Fitting a minibinder to a thioester hydrolase

How can a small protein grip a surface where polar backbone, greasy side chains and charged groups lie side by side? Each polar group it covers gives up water and needs a new partner, while nonpolar patches call for a close fit. That is the problem at this site on the acyl-CoA thioester hydrolase of Thermotomaculum hydrothermale. Nothing here was assayed, and every structure and effect on binding is a model's prediction.

Target sequence: MWRVFMFSYKHRVRYYETDKMGVAHHSSFVYWFENARVEFLRDLGIDYKDIENAGYNLAVVEINGRFLKPVFYDELISIKVKASRFDGKYAKFDYYVFNEKSETVVKGCTKHFVVDRELKRVKLPDVFLNKIKEKLQERE

Starting binder, 77 residues: MKKYIVYAKVENFKFPFSFYDVDMTGRFQITKDGILKVELTVTFKSKKNAEYLFAYLEKKLKENGVKVLEFKLEEVN

A model of the two together, with the target as the first chain:
Amino acid sequence: MWRVFMFSYKHRVRYYETDKMGVAHHSSFVYWFENARVEFLRDLGIDYKDIENAGYNLAVVEINGRFLKPVFYDELISIKVKASRFDGKYAKFDYYVFNEKSETVVKGCTKHFVVDRELKRVKLPDVFLNKIKEKLQERE
Amino acid sequence: MKKYIVYAKVENFKFPFSFYDVDMTGRFQITKDGILKVELTVTFKSKKNAEYLFAYLEKKLKENGVKVLEFKLEEVN
């Protein structure tokens, strides 16, 4: 097996996430990416709520997507996530979405600045940053 | 091969649509005054689909009273 393991988040497409045709809205992917990202961090042993309680957030400043194929109500999709950059001030996550036939339906990314409660760009405290970097290195 | 770009820069609005075989970029900024600026770029291979999205968004932006800073459909050679 020559594929690198990536964290995978599974989601069943709900009726309210789709249009009249049963096709998922693009806005649904934004929420699914967020959920996948939060669960990825949790899998690393990092509860995002702890970062928030400490007064920090990863504010989304850009979302990119190539939307190749539709997904439909009641499909079980798989979203693979990796952190392609995380330096404590900036974060980039890459996403690959697969349908039940294992076809790639979306390739995307999200780009973030670390901000404080006043939305000022800051560096994530070392207690969080060092743990995240250590855990990311363990998966390489 | 020609490509068609629907571009919108607006305040305090999130776009509700679904299109496929497209590239999409959304950029987000919150100003000091707490205004959310959203910049949307959608790139199509199909002129017809680009024109459809443009007309659809024009209607939605008007219906919701959205402050529009820039809104255009362009052909790229």

The binder lays its second strand along target residues V61 to F67, joined by backbone hydrogen bonds. The loop leading into that strand reaches target H26, K69 and P70. Each variant is compared with the baseline, the best design so far.

Does the variant with F19L and R27A show enhanced affinity over the baseline? No, predicted affinity is diminished. In the baseline, the backbone of loop residue F19 hydrogen-bonds to target H26, and strand residue R27 forms a salt bridge with target E62. Alanine cannot supply that charge, but the variant has no reliable pose, and either change could be responsible.

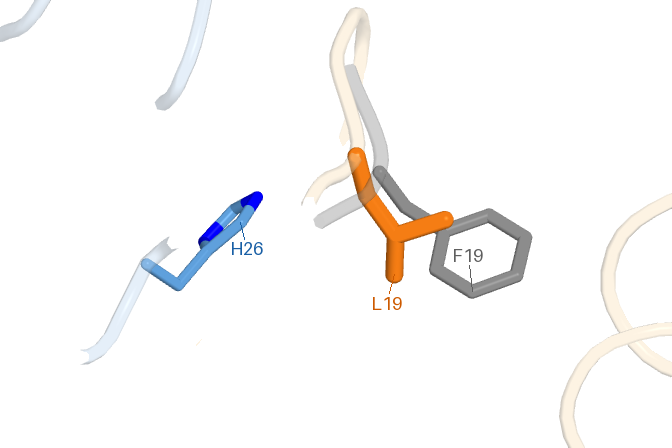
F19L near target H26, with the old side chain in gray, the new one in orange and target residues in blue. Here and below, any dashes link polar atoms that lie close in one sampled model; the text follows the consensus of the predictions, so the two can differ.

Is binding enhanced by D21A together with N49K? No, it is predicted to be greatly diminished, and the model cannot place the binder with confidence. D21, at the start of the strand, pairs with target F67 through its backbone, which alanine could also do. N49 sits in the binder's helix without a lasting target contact. These contacts leave the loss unexplained.

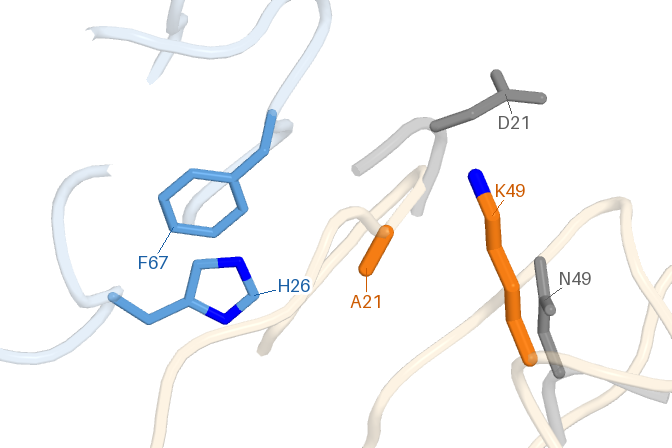
D21A and N49K, with target H26 and F67.

Suppose you need a binder at least as good as the baseline. Does F28L clear that bar? Yes, it roughly matches it in the prediction. Leucine keeps this strand position's backbone bond to target V61 and its contact with I63, losing only the packing against V61. A smaller hydrophobic side chain seems adequate, though the baseline keeps F28.

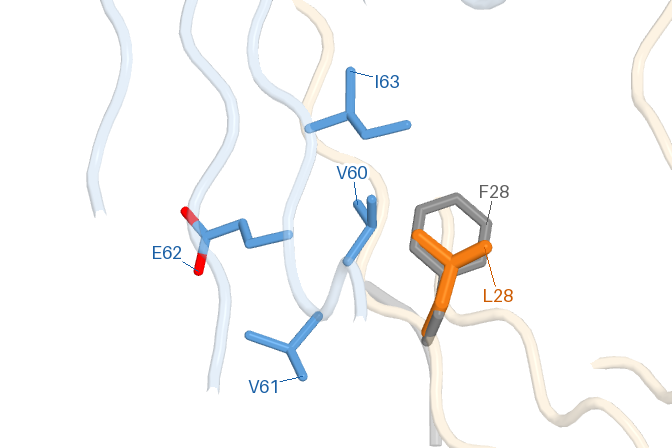
F28L beside target V60, V61, E62 and I63.

Does pairing S18G with R27G do anything to binding? Yes, it sharply weakens predicted binding, leaving no dependable pose. Glycine removes both the loop hydrogen bond from S18 to target D19 and the salt bridge from R27 to target E62. It may also loosen the backbone, but the two changes cannot be judged separately.

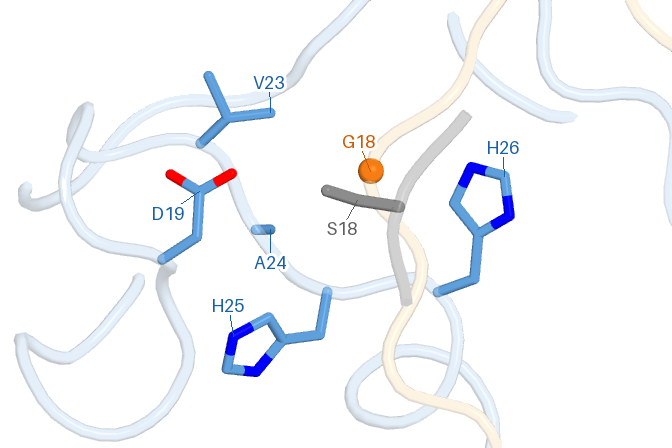
S18G with target D19, V23, A24, H25 and H26.

Does R27P give enhanced affinity? No, computed affinity is greatly diminished, and the binder's position becomes uncertain. Proline cannot pair with target E62, and its ring and missing amide hydrogen suit a strand poorly. Every replacement of R27 has accompanied a loss, suggesting that the salt bridge matters, although proline may do additional harm to the strand.

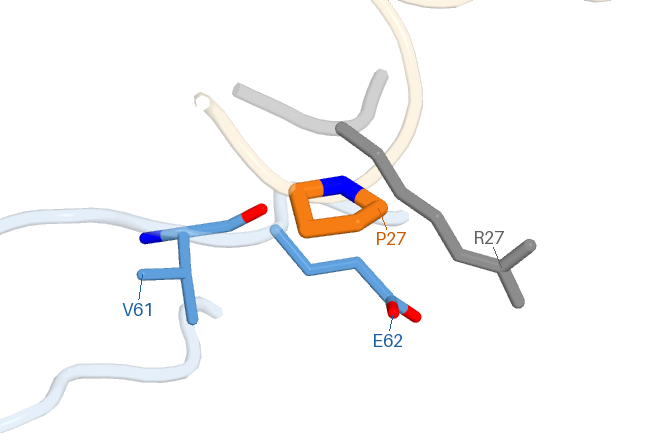
R27P near target V61 and E62, with the variant laid onto the baseline's pose.

Is binding enhanced by I30Y? No, it is essentially unaltered in the model. Isoleucine, at the far end of the paired strand, rests against target L119, whereas tyrosine only grazes it. The larger ring apparently finds nothing extra to hold in this setting, and the baseline keeps I30.

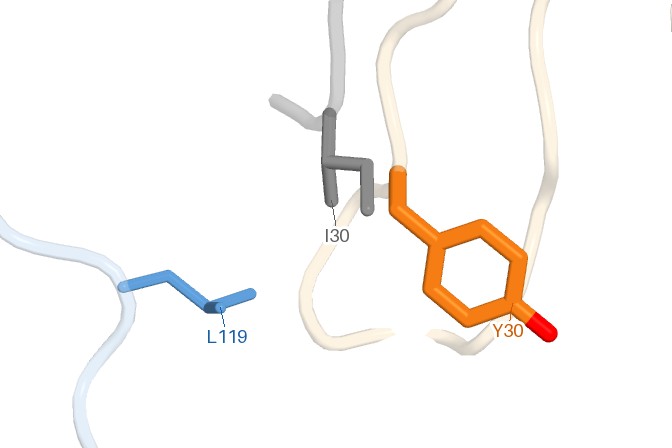
I30Y beside target L119.

Does a variant with F19E and Y20Q at least equal the baseline? No, it is predicted to fall far short, with no trustworthy pose. F19 offers a backbone bond to target H26, while Y20 lies against target V23, K69 and P70. Replacing both loop rings with polar groups may cost packing or alter the loop's shape, but neither change is isolated.

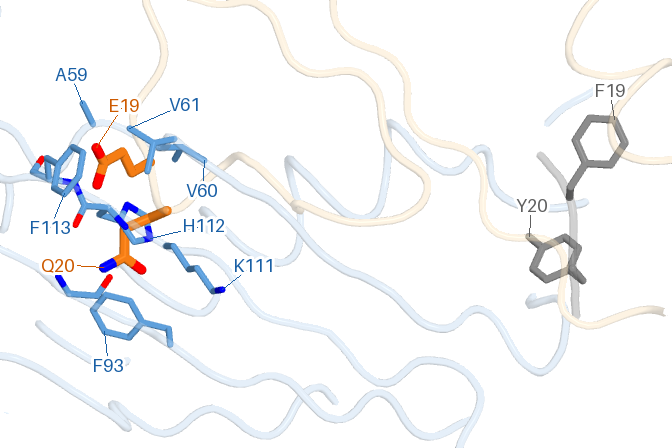
Y20Q and F19E laid onto the baseline's pose, with target residues including A59, V60, V61, F93 and F113.

Does G26R affect binding at all? Yes, it is expected to weaken it. Binder G26 makes a mid-strand backbone bond with target I63, and with arginine the model settles on no clear arrangement. A long, charged side chain may be unwelcome near that nonpolar residue, which says little about other kinds of side chain.

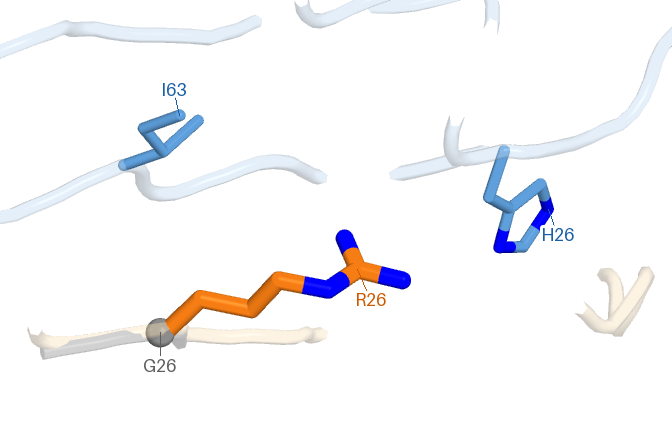
G26R with target H26 and I63.

Does the variant with Y20G and L61F show enhanced affinity? No, modelled affinity is diminished and the pose is unresolved. Glycine removes the ring that covers target V23, K69 and P70. Binder L61, in the helix, has no regular contact with the target. Lost loop packing is a plausible cause, though an effect on the binder's fold is also possible.

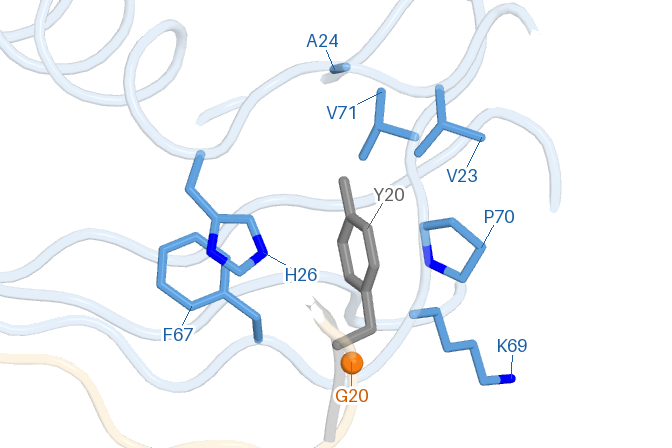
Y20G with target residues including V23, F67, K69 and P70.

Is binding enhanced by M24I? Yes, predicted binding is enhanced. Like methionine, isoleucine nestles against target H26 and F67 and bonds to G65 through its backbone, so the contacts alone do not explain the gain. Isoleucine branches close to the backbone and favors strands, so it may hold the same fit more steadily. M24I joins the baseline.

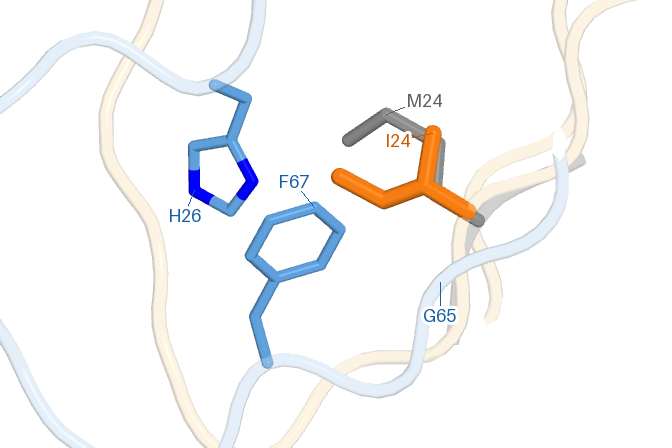
M24I among target H26, G65 and F67.

Does G26I combined with I30Y measure up to this baseline? Yes, and it is predicted to surpass it. I26 keeps the backbone bond to target I63. Y30 retains the contact with target L119, adds packing against A59 and V60, and hydrogen-bonds to the V60 backbone. Binder F28 also gains packing against V60 and V61, although binder K45 comes near the like-charged target R66.

I30Y alone was neutral on the earlier baseline, so a firmer strand may be helping the ring settle. G26I is never tried alone, so the credit stays with the pair, and both changes are carried forward.

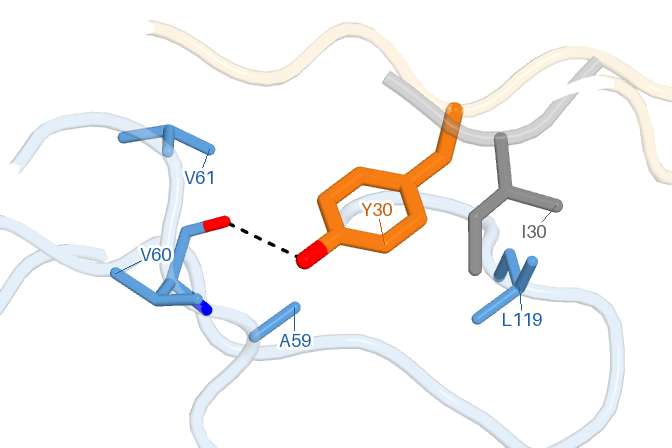
I30Y with target A59, V60, V61 and L119.

Does I24S do anything to binding? Yes, it weakens it in the prediction. Serine trades packing against target H26 and F67 for a hydrogen bond to H26, and its backbone partner moves from G65 to F67. The binder shifts, gaining loop contacts through S18 and F19 but losing those of K14 with target Y31 and F17 with target H26. Hydrophobic bulk at position 24 probably helps keep the strands aligned.

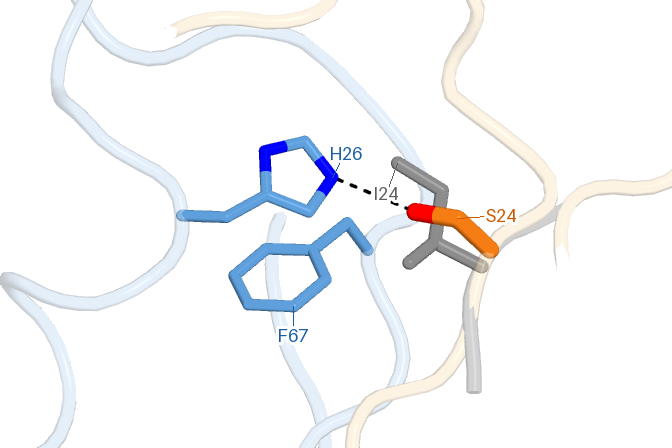
I24S with target H26 and F67, the baseline binder laid onto the variant's pose.

Does V22K show enhanced affinity? No, predicted affinity drops steeply, and no convincing pose emerges. V22 shares backbone hydrogen bonding with target F67. Lysine could in principle do the same, so the trouble may lie in putting a flexible, charged side chain beside that aromatic ring in place of a compact strand former.

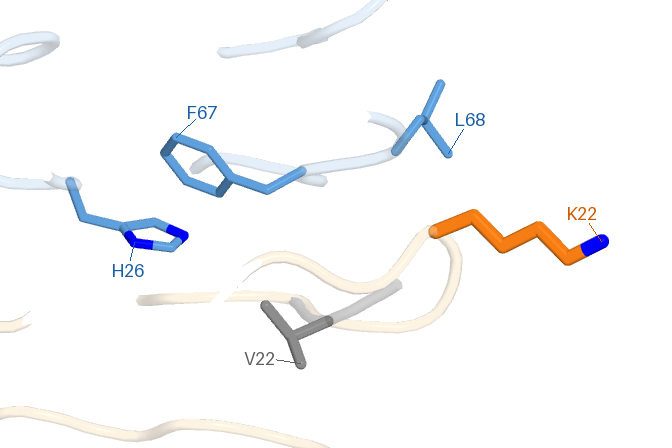
V22K near target H26, F67 and L68, with the variant laid onto the baseline's pose.

Is binding enhanced by P16K? Yes, the model predicts that it is. Proline in this loop has no consistent partner, whereas lysine lies against target H25. Binder S18 swaps a hydrogen bond to the target A24 backbone for one to D19, and binder K45 is no longer close to target R66. The added contact and a freer loop may both help. P16K enters the baseline.

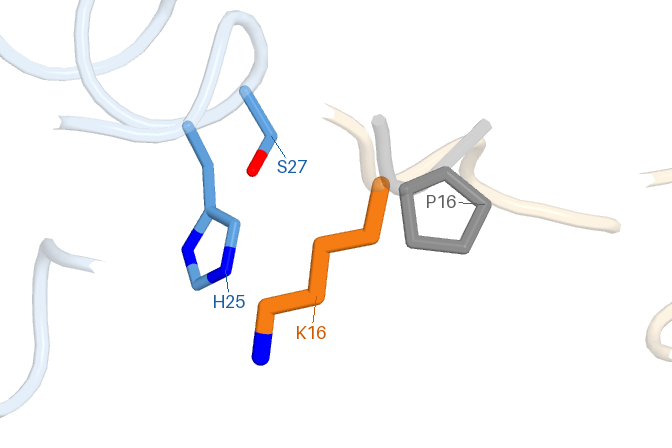
P16K beside target H25 and S27.

Does Y20G on its own keep up with the baseline? No, its computed binding falls short. The tyrosine's packing against target K69 and P70 gives way to a faint contact with F67. Binder V22 gains packing against F67, apparently too little to compensate. With the change isolated, the case for a substantial side chain here is firmer.

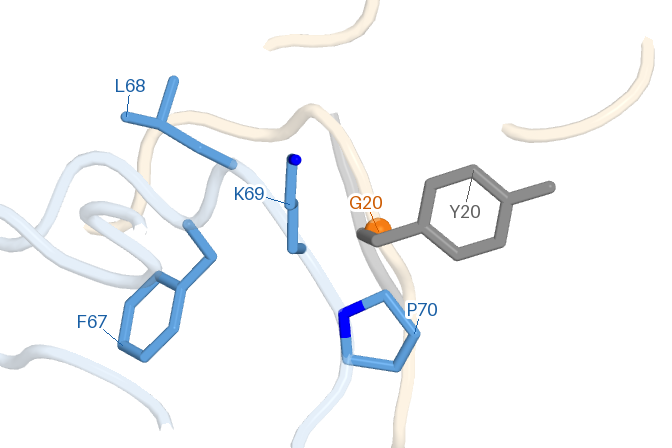
Y20G with target F67, L68, K69 and P70.

Do F17M and Y20H together affect binding? Yes, they are predicted to weaken it. M17 keeps the packing and backbone pairing with target H26 and adds another backbone hydrogen bond to it. H20 still touches target K69 and P70, and binder V22 gains contact with F67. No partner is lost, so the reason is unclear, although the original rings may fit more snugly.

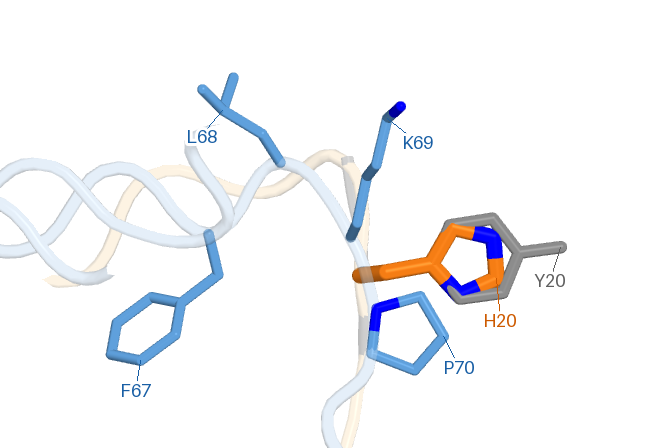
Y20H with target F67, L68, K69 and P70.

Does the variant with F19H and I24Q show enhanced affinity? No, expected affinity is diminished. H19 preserves the backbone bond to target H26. Q24 keeps isoleucine's contacts with target H26, G65 and F67 and adds a hydrogen bond to H26, while binder V22 again meets F67. As with serine, a polar group at position 24 may not repay the cost of shedding water, but F19H could also be responsible.

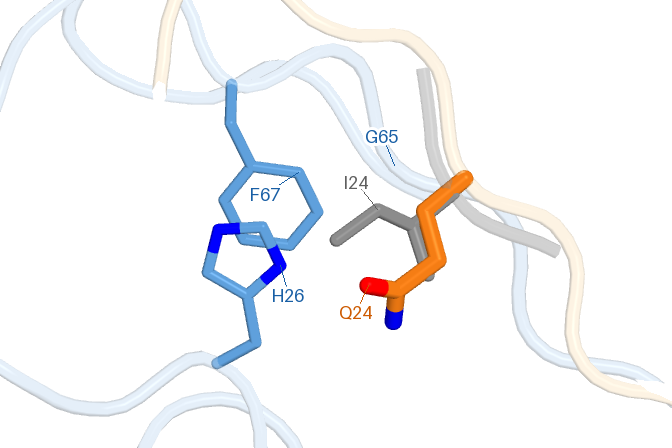
I24Q among target H26, G65 and F67.

The best design overall carries P16K, M24I, G26I and I30Y. It has a confidently modelled interface and is predicted to bind far better than the starting binder.

Final sequence: MKKYIVYAKVENFKFKFSFYDVDITIRFQYTKDGILKVELTVTFKSKKNAEYLFAYLEKKLKENGVKVLEFKLEEVN

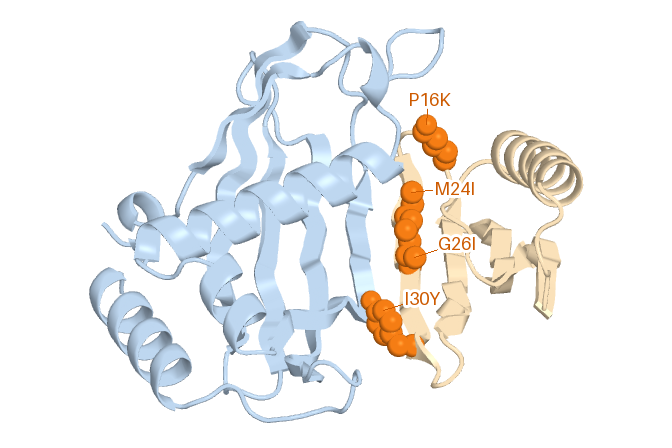
The final complex, with the target in pale blue, the binder in pale orange and side chains that differ from the start as orange spheres.

So what does this target want? The predictions favor a binder strand that pairs with the backbone of target V61, I63, G65 and F67. Along it, they favor valine at 22, isoleucine at 24 against target H26 and F67, and isoleucine at 26 combined with tyrosine at 30, which reaches target A59 and V60. Position 28 accepts phenylalanine or, at least in the starting design, leucine. Binder R27 meets target E62, and binder D23 meets target R66, though D23 is never varied.

In the binder's loop, the predictions favor lysine at 16 beside target H25 and tyrosine at 20 over target K69 and P70. F17, S18, F19 and the neighboring D21 are safest retained, although they are only changed in pairs. The model disfavors proline at 27, lysine at 22, arginine at 26, glycine at 20 and polar side chains at 24, even those that add a hydrogen bond.